# Shaping a nanobody against a DUF2383 protein

The target was a DUF2383 domain-containing protein from Paracoccaceae, possibly a single domain of it: MEPNPLHPTLDADPSPTEALSELHTRLLDTVAGFDKALEKAEPDFARIVRAFLDLHRDHANATGDMLARAGHDPGRDGSVFGTVNRGLVEVRSWFDRIDIEQMDALVQAEKHLLEAFDIAIASIADDQRKAALGAMRDAQIALMDQHCPPS

The starting binder was a 125-residue nanobody: QVQLQESGGGTVQPGGSLKLSCSAAPELMSSDYGMGWFRQAPGQEREFVAGIKWGNGITYYADSVKGRFTISRDNAMNAVYLQMNSVKAEDTAVYYCAAGRGFAAFFLSEDTDYWGQGTQVTVSS

Modelled complex:
């Protein structure tokens, strides 16, 4: 079974903890990237970025709490390769491009997060945590519907 | 001491509507707090229904109630409301108002800081 490029760890059978850790890392990376985007944002765009930033901070805290309650960090801490470090770098670079609309960079970052939500939701068996992740994902989609143009 | 007080429960016919209210102590109205509703049917675990973050007004819903229930807030009255429309028999439960810092009150009952006393909603023909 070949990995799906949009969900490279799903077909490789990620543990619930691995999938949740990836989501948490992408949320932190997105928070850092959106903080950076505010430095150059015009007032109207800044309001939109702040709304998403508030959401992502809440979701980063929530996923962090879920990881802590699992008794986790991964016992494989520091041996979770590459993926975590890559997530921390990519989003801010999308806002550094002057030749790309800032709203388009925002939408790309949001889709990047939705991929991680999908993988985590598919991996977690606990009904309450699965429902919580689903509600977080839906809130993100609703905020995108409110502020982002249809592509 | 009572931090959250629910009201508005009662009996309603299937397909009908009911509005629940929850009054909160003023200190729970900071931008960091979320408020929401859980419900518990007999023999079931308490489950998330809907939540709202006080500072930004962003709302969250369980799949089972999306499109039928609406959560809202009133900053002046220190209150949150749950408008229940198109109710079904499966909505019968004790509904609890909940509050917590950050995200906890919305989704994970063990992370909720404050609970109301509960109000019974019964959907019967």
């Amino acid at each position: 079974m070949e990995p799906n490029p949009l969900h490279p760890t799903l077909d490789a059978d990620p543990s619930p903890t691995e999938a949740l850790s990836e989501l948490h890392t992408r949320l932190l990376d997105t928070v850092a990237g959106f903080d950076k985007a505010l430095e150059k944002a015009e007032p109207d765009f800044a309001r939109i970025v702040r709304a998403f930033l508030d959401l992502h901070r809440d979701h980063a805290n929530a996923t962090g709490d879920m990881l802590a309650r699992a008794g986790h960090d991964p016992g494989r801490d520091g041996s979770v390769f590459g993926t975590v470090n890559r997530g921390l770098v990519e989003v801010r670079s999308w806002f550094d491009r002057i030749d790309i609309e800032q709203m388009d960079a925002l939408v790309q970052a949001e889709k990047h997060l939705l991929e991680a939500f999908d993988i985590a939701i598919a991996s977690i068996a606990d009904d309450q945590r699965k429902a919580a992740l689903g509600a977080m994902r839906d809130a993100q989609i609703a905020l995108m519907d409110q502020h982002c143009p249809p592509s | 001491q009572v931090q959250l007080q629910e009201s508005g429960g009662g009996t309603v016919q299937p397909g009908g509507s009911l509005k629940l209210s929850c009054s909160a102590a003023p200190e729970l109205m900071s931008s960091d707090y979320g408020m929401g509703w859980f419900r518990q049917a007999p023999g079931q675990e308490r489950e998330f229904v809907a939540g709202i973050k006080w500072g930004n007004g962003i709302t969250y819903y369980a799949d089972s109630v999306k499109g039928r229930f609406t959560i809202s807030r009133d900053n002046a009255m220190n209150a949150v409301y749950l408008q229940m429309n198109s109710v079904k028999a499966e909505d019968t439960a004790v509904y609890y108002c909940a509050a917590g810092r950050g995200f906890a009150a919305f989704f994970l009952s063990e992370d909720t800081d404050y609970w109301g006393q509960g109000t019974q909603v019964t959907v019967s023909s």

The site lay on the target's helices, spanning D54 to R69 and Q128 to A139. It combined nonpolar residues (L55, A62, M66, A132, A135, M136, A139) with polar and charged ones, including D58, H59, D65, R69 and D138. The binder approached it with CDR2, CDR3 and part of its framework.

All structures and outcomes here were computed, and none was measured in an experiment. Residues are numbered sequentially along each chain, without an antibody scheme. Each mutant was compared with the parent sequence, meaning the best design up to that point.

## Mutant 1

Changing L to R at position 28 in CDR1 and S to P at position 109 in CDR3 strengthened the modelled interaction. Neither residue at position 28 made steady contact with the target. S109 had made none either, but P109 rested against target Q128. In the framework, R46 gained a backbone hydrogen bond to Q128, and K66 packed against target D138. Proline may have steadied the loop, although the mutations were not tested separately. Both were carried forward.

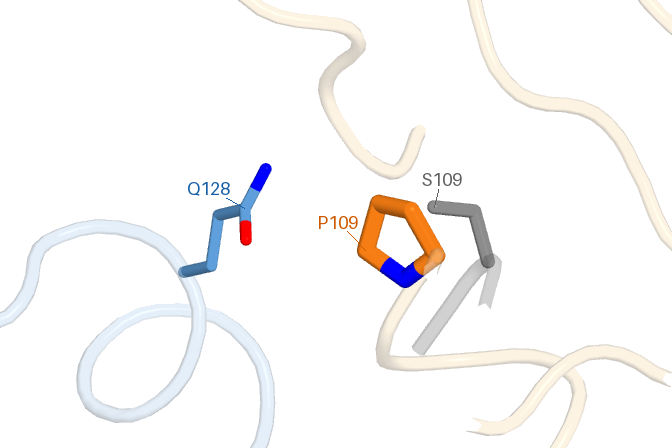
S to P at position 109 is shown near target Q128, with the old side chain gray, the new one orange and target residues blue. In every panel, a dashed line is a polar contact in that particular model; some don't hold up in repeat predictions, and the text doesn't count them.

## Mutant 2

With F to Y at position 103 in CDR3, the modelled interaction grew stronger. The phenylalanine had lain against target D58, H59, A62 and M136. Tyrosine kept D58 and A62, exchanged the others for N61, and made a backbone hydrogen bond to D65, while binder F107 lost contact with target A135. The more polar ring may have suited this polar stretch of helix. The mutation joined the parent sequence.

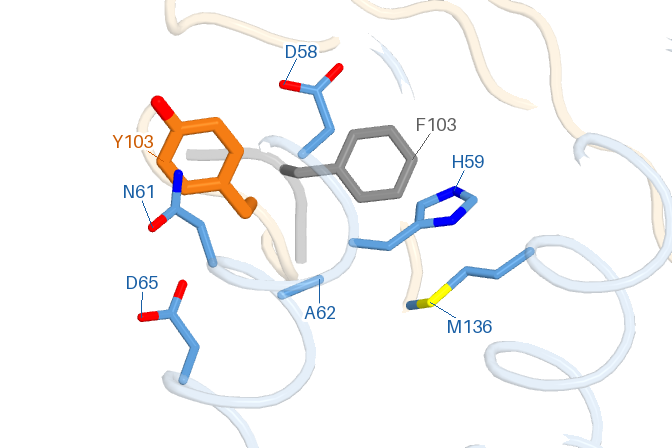
F to Y at position 103 is shown with target D58, H59, N61, A62, D65 and M136.

## Mutant 3

Replacing Y with Q at position 60 in CDR2 made the modelled interaction much weaker. Y60 had hydrogen-bonded to target H59 and packed against H59, A135, M136 and A139, linking both parts of the site. The mutant had no reliable predicted placement. Glutamine can form hydrogen bonds, but probably could not replace the ring's broad packing surface.

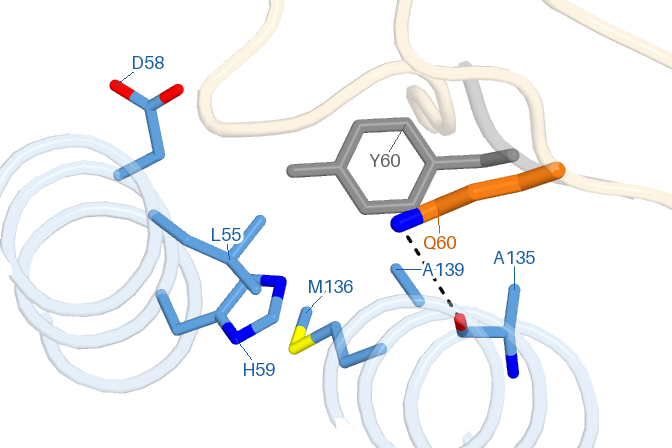
Y to Q at position 60 is shown with target H59, A135, M136 and A139.

## Mutant 4

Together, T to P at position 59, Y to A at position 103 and F to L at position 107 gave a stronger modelled interaction. Position 59, in CDR2, still only grazed target A139. A103 gave up the tyrosine's packing and its bond to target D65, making a backbone hydrogen bond to D58 instead. L107, in CDR3, preserved the nonpolar contact with target A132 and M136.

Binder N56 switched its hydrogen bond from target D58 to D54. Less favorably, binder L108 left target Q128, and D111 approached the similarly charged target D65. Smaller side chains may have let CDR3 settle better, but no single mutation could be credited. All three entered the parent sequence.

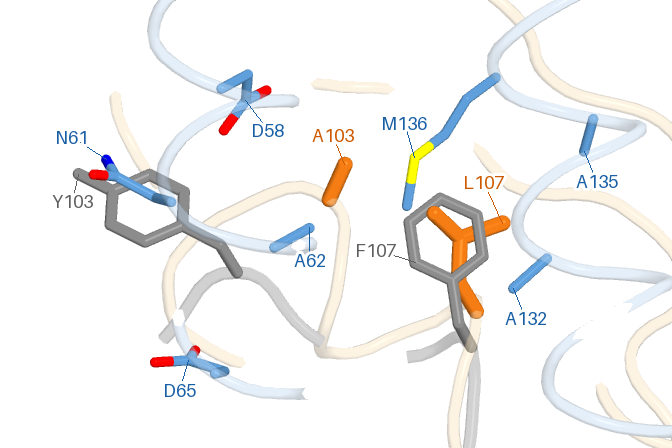
F to L at position 107 and Y to A at position 103 are shown with target D58, A62, D65, A132 and M136.

## Mutant 5

Changing I to V at position 58 in CDR2 and A to G at position 104 in CDR3 left the modelled interaction about the same. I58 had packed against target L55, whereas the shorter valine only brushed L55 and A139. Glycine lost alanine's faint contact with target A62, and binder L108 regained Q128. The trimming appeared tolerable, but was not adopted.

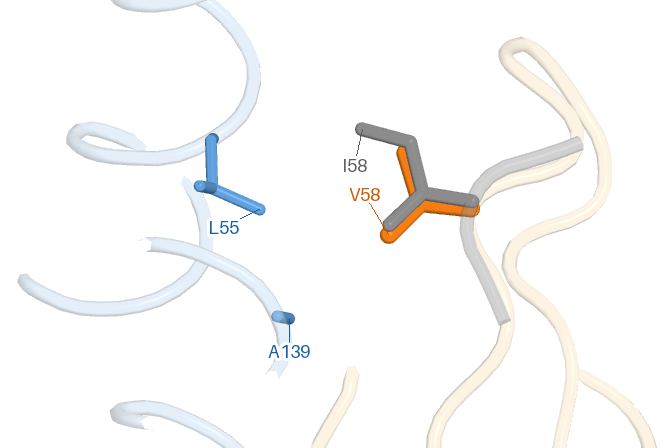
I to V at position 58 is shown with target L55 and A139.

## Mutant 6

K to L at position 53 in CDR2 made little difference to the modelled interaction. Leucine retained lysine's packing against target D58 but could not form its salt bridge. Binder N56 also lost its hydrogen bond to target D54. Both polar links therefore seemed dispensable, perhaps because water competes well for such groups. The parent sequence kept lysine.

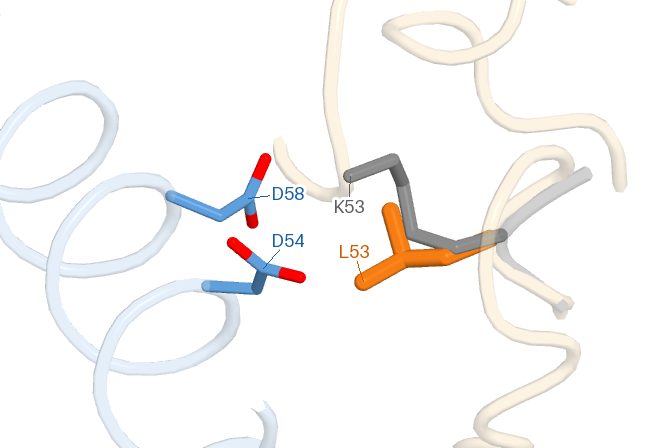
K to L at position 53 is shown with target D54 and D58.

## Mutant 7

The modelled interaction weakened greatly with K to Y at position 53 and A to Y at position 104. Y53 packed against target D58 without a salt bridge. Y104 reached much further than alanine, contacting target N61 and A62 and hydrogen-bonding to D65. The N56 bond to target D54 disappeared, but mutant 6 had tolerated the same losses. The contacts thus did not explain the decline, though the added bulk may have strained the fit.

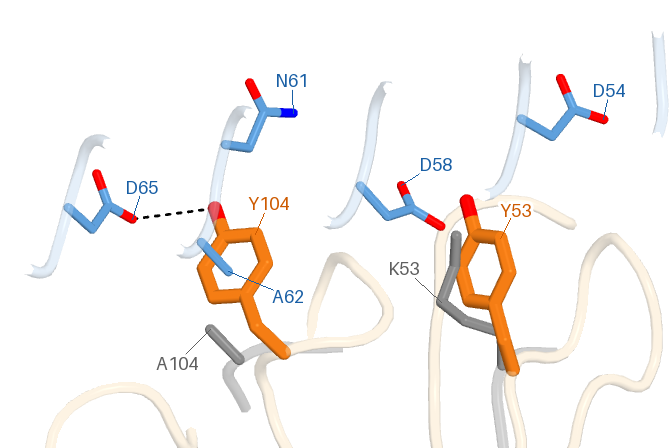
A to Y at position 104 and K to Y at position 53 are shown with target D58, N61, A62 and D65.

## Mutant 8

A to S at position 103 and L to V at position 108, both in CDR3, weakened the modelled interaction. Serine only skimmed target D58, without the backbone hydrogen bond. L108 had packed against target M66, while valine merely grazed Q128 and A132, suggesting that it was too short. Framework F48 also lost target A135, and N56 lost D54. Either mutation could have been responsible.

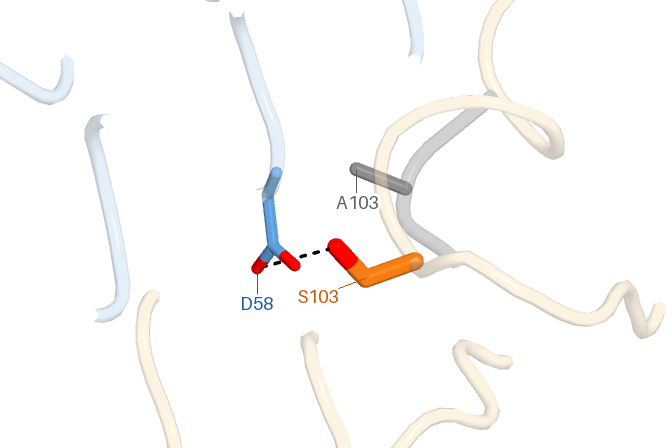
A to S at position 103 is shown with target D58.

## Mutant 9

Combining Y to R at position 60, L to H at position 108 and P to I at position 109 produced a far weaker modelled interaction. No dependable binding geometry emerged. The mutations removed the ring beside target H59, put a polar residue where leucine had met M66, and removed a proline that by now only brushed Q128. Their separate effects could not be read from this mutant.

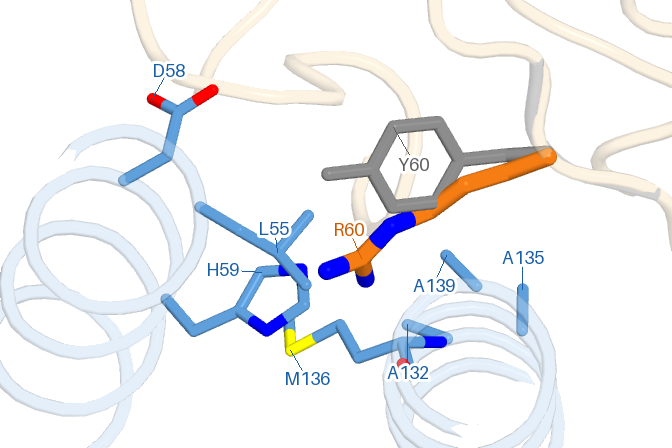
Y to R at position 60 is shown on the parent's pose, near target H59, A135, M136 and A139.

## Mutant 10

When Y was changed to T at position 60, the modelled interaction became much weaker. The binder could not be placed with confidence. Threonine offered a hydroxyl, but on a side chain probably too short to reach target H59 or cover A135, M136 and A139.

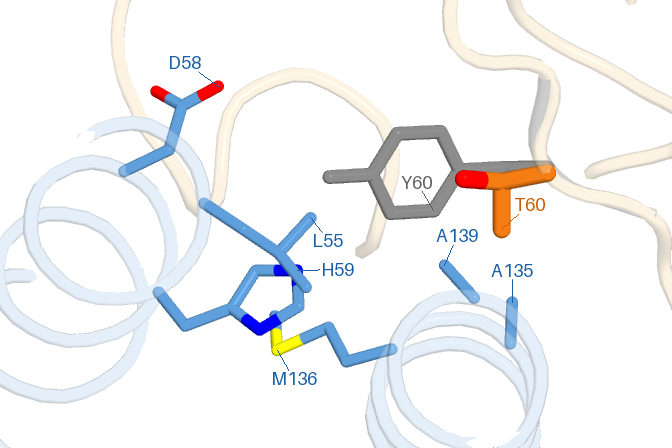
Y to T at position 60 is shown on the parent's pose, near target H59, A135, M136 and A139.

## Mutant 11

L to Q at position 107 sharply weakened the modelled interaction. Leucine had sat against target A132 and M136, and the mutant yielded no trustworthy complex. Because the two side chains are similar in size, polarity was the likely cause: an amide gives up bonds to water and gains little from a nonpolar patch.

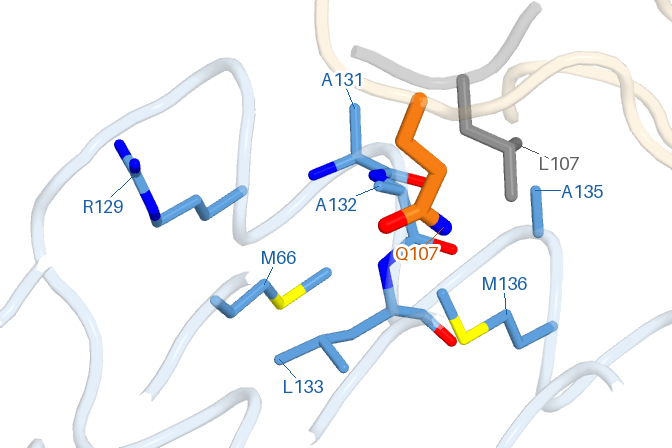
L to Q at position 107 is shown on the parent's pose, near target M66, A132, A135 and M136.

## Mutant 12

A weaker modelled interaction followed P to I at position 59, A to N at position 103 and L to M at position 107. Isoleucine still grazed target A139, and methionine kept A132 and M136. Asparagine packed against target D58, N61 and A62 but lacked the backbone hydrogen bond. Elsewhere, binder F48 lost target A135, E110 lost its backbone bond to R69, and N56 returned from D54 to D58. These scattered changes suggested a shifted fit with no single identifiable cause.

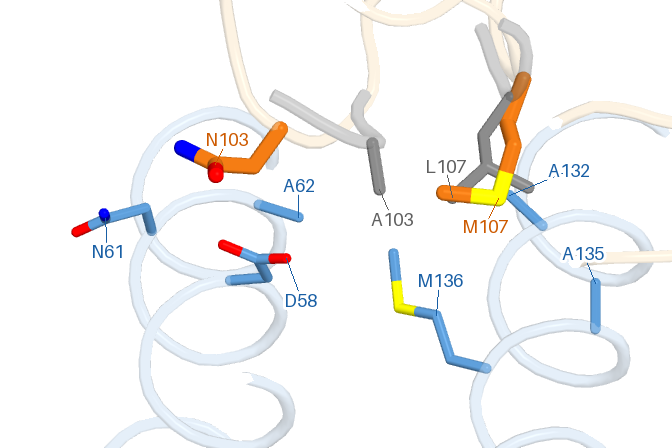
L to M at position 107 and A to N at position 103 are shown with target D58, N61, A62, A132 and M136.

## Mutant 13

With K to S at position 53, L to Y at position 107 and D to L at position 111, the modelled interaction was far weaker. Serine replaced the salt bridge to target D58 with a hydrogen bond. L111, in CDR3, removed the like-charge pairing with target D65 but reduced the R69 salt bridge to packing. Y107 lay against target A131, A132 and A135, leaving M136.

Binder A104 gained contact with M136, but Y60 lost it, and F48 lost A135. Disturbed packing on this nonpolar patch was a plausible, unproven cause.

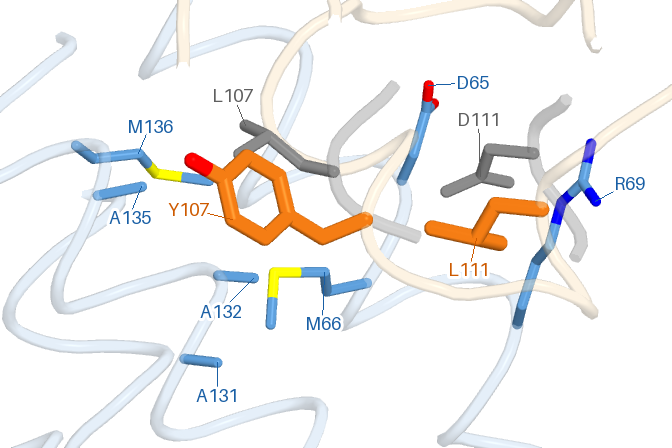
L to Y at position 107 and D to L at position 111 are shown with target D65, R69, A132, A135 and M136.

## Mutant 14

Y to W at position 60, paired with E to Y at position 110 in CDR3, left the modelled interaction much weaker. The predicted arrangement was too uncertain to interpret. E110 had packed against target R69 and made a backbone hydrogen bond to it. Tryptophan remained aromatic but was larger and lacked tyrosine's hydroxyl, so it may have fitted poorly. The second mutation prevented a firm conclusion.

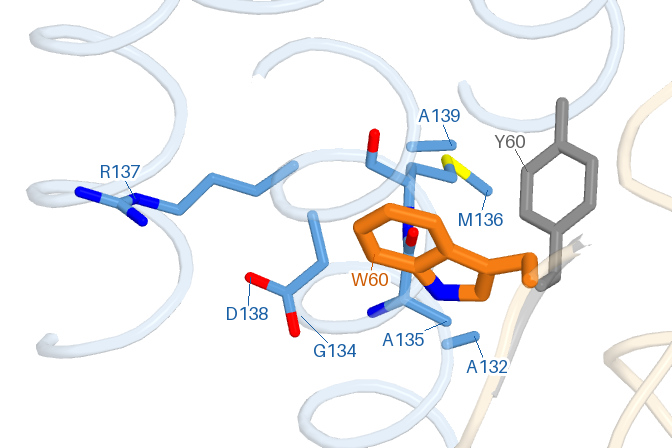
Y to W at position 60 is shown on the parent's pose, near target A135, M136, D138 and A139.

## Mutant 15

Changing P to I at position 59, A to Y at position 103 and P to S at position 109 weakened the modelled interaction. Position 59 again only grazed target A139. Tyrosine traded the D58 backbone bond for packing against D58, N61 and A62, and serine hydrogen-bonded to Q128. However, binder F48 lost target A135 and L107 lost A132. Tyrosine had helped in mutant 2, so either its value depended on its neighbors or losing the prolines outweighed it.

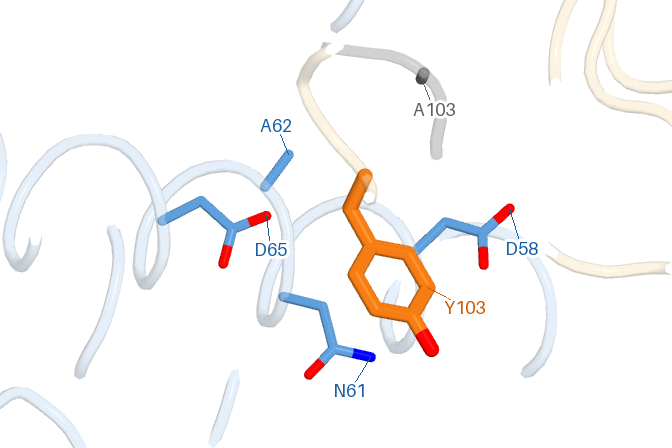
A to Y at position 103 is shown with target D58, N61, A62 and D65, with the parent laid onto the mutant's pose.

## Mutant 16

The modelled interaction was essentially unchanged by M to L at position 29, K to L at position 53 and D to Y at position 111. Position 29, in CDR1, made no steady target contact, and L53 again packed against target D58. Y111 gave up the R69 salt bridge but packed against target D65 and R69 and hydrogen-bonded to the backbone of D65 and M66. Those contacts, with relief of the charge repulsion, may have compensated. The parent sequence stayed as it was.

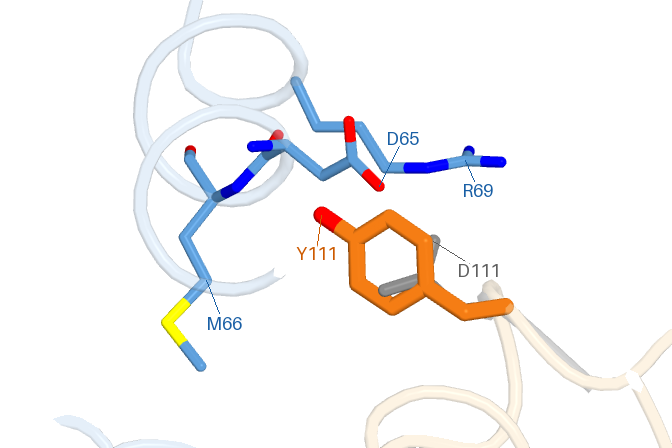
D to Y at position 111 is shown with target D65, M66 and R69.

## Mutant 17

On its own, Y to R at position 60 made the modelled interaction far weaker. Again, no reliable complex was predicted. A flexible, charged side chain was probably a poor substitute for the ring against target H59, A135, M136 and A139. This mutation alone could have accounted for the outcome of mutant 9.

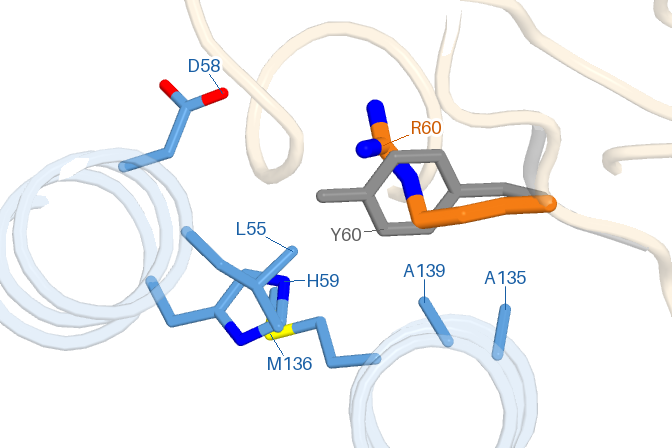
Y to R at position 60 is shown on the parent's pose, near target L55, H59, A135, M136 and A139.

## The final design

Mutant 4 was the best overall, with a confidently predicted interface and a far stronger modelled interaction than the starting binder. It carried R28, P59, A103, L107 and P109.

Its sequence was: QVQLQESGGGTVQPGGSLKLSCSAAPERMSSDYGMGWFRQAPGQEREFVAGIKWGNGIPYYADSVKGRFTISRDNAMNAVYLQMNSVKAEDTAVYYCAAGRGAAAFLLPEDTDYWGQGTQVTVSS

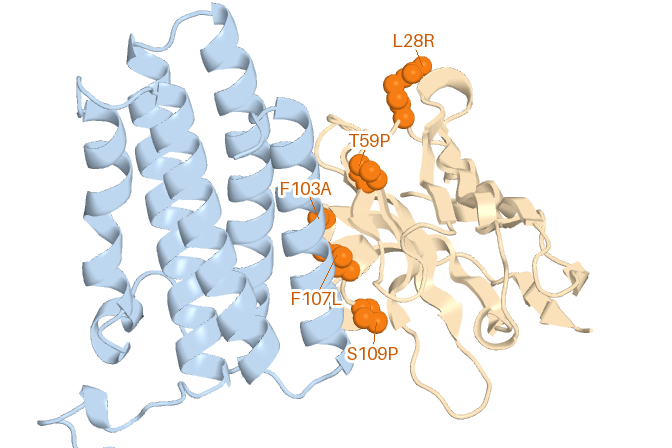
The whole final complex is shown with the target pale blue, the binder pale orange and side chains that differ from the start as orange spheres.

## What this target wants from a binder

The predictions favored nonpolar packing around target A132, A135, M136 and A139. The clearest preferences were tyrosine at binder position 60, which also hydrogen-bonded to target H59, and a hydrophobic residue such as leucine at position 107. Binder F48 against A135 and L108 against M66 extended this packing, though neither was tested alone.

The best design also had a small residue at position 103 and prolines at 59 and 109, all introduced in combinations. Charge pairs seemed more negotiable. Position 53 accepted leucine, and position 111 accepted tyrosine alongside other mutations.

The predictions argued against replacing Y60, putting glutamine at position 107, or placing bulky rings at 53 and 104 together. New contacts at the polar edges were no guarantee of stronger predicted binding, particularly when packing on the nonpolar patch was lost.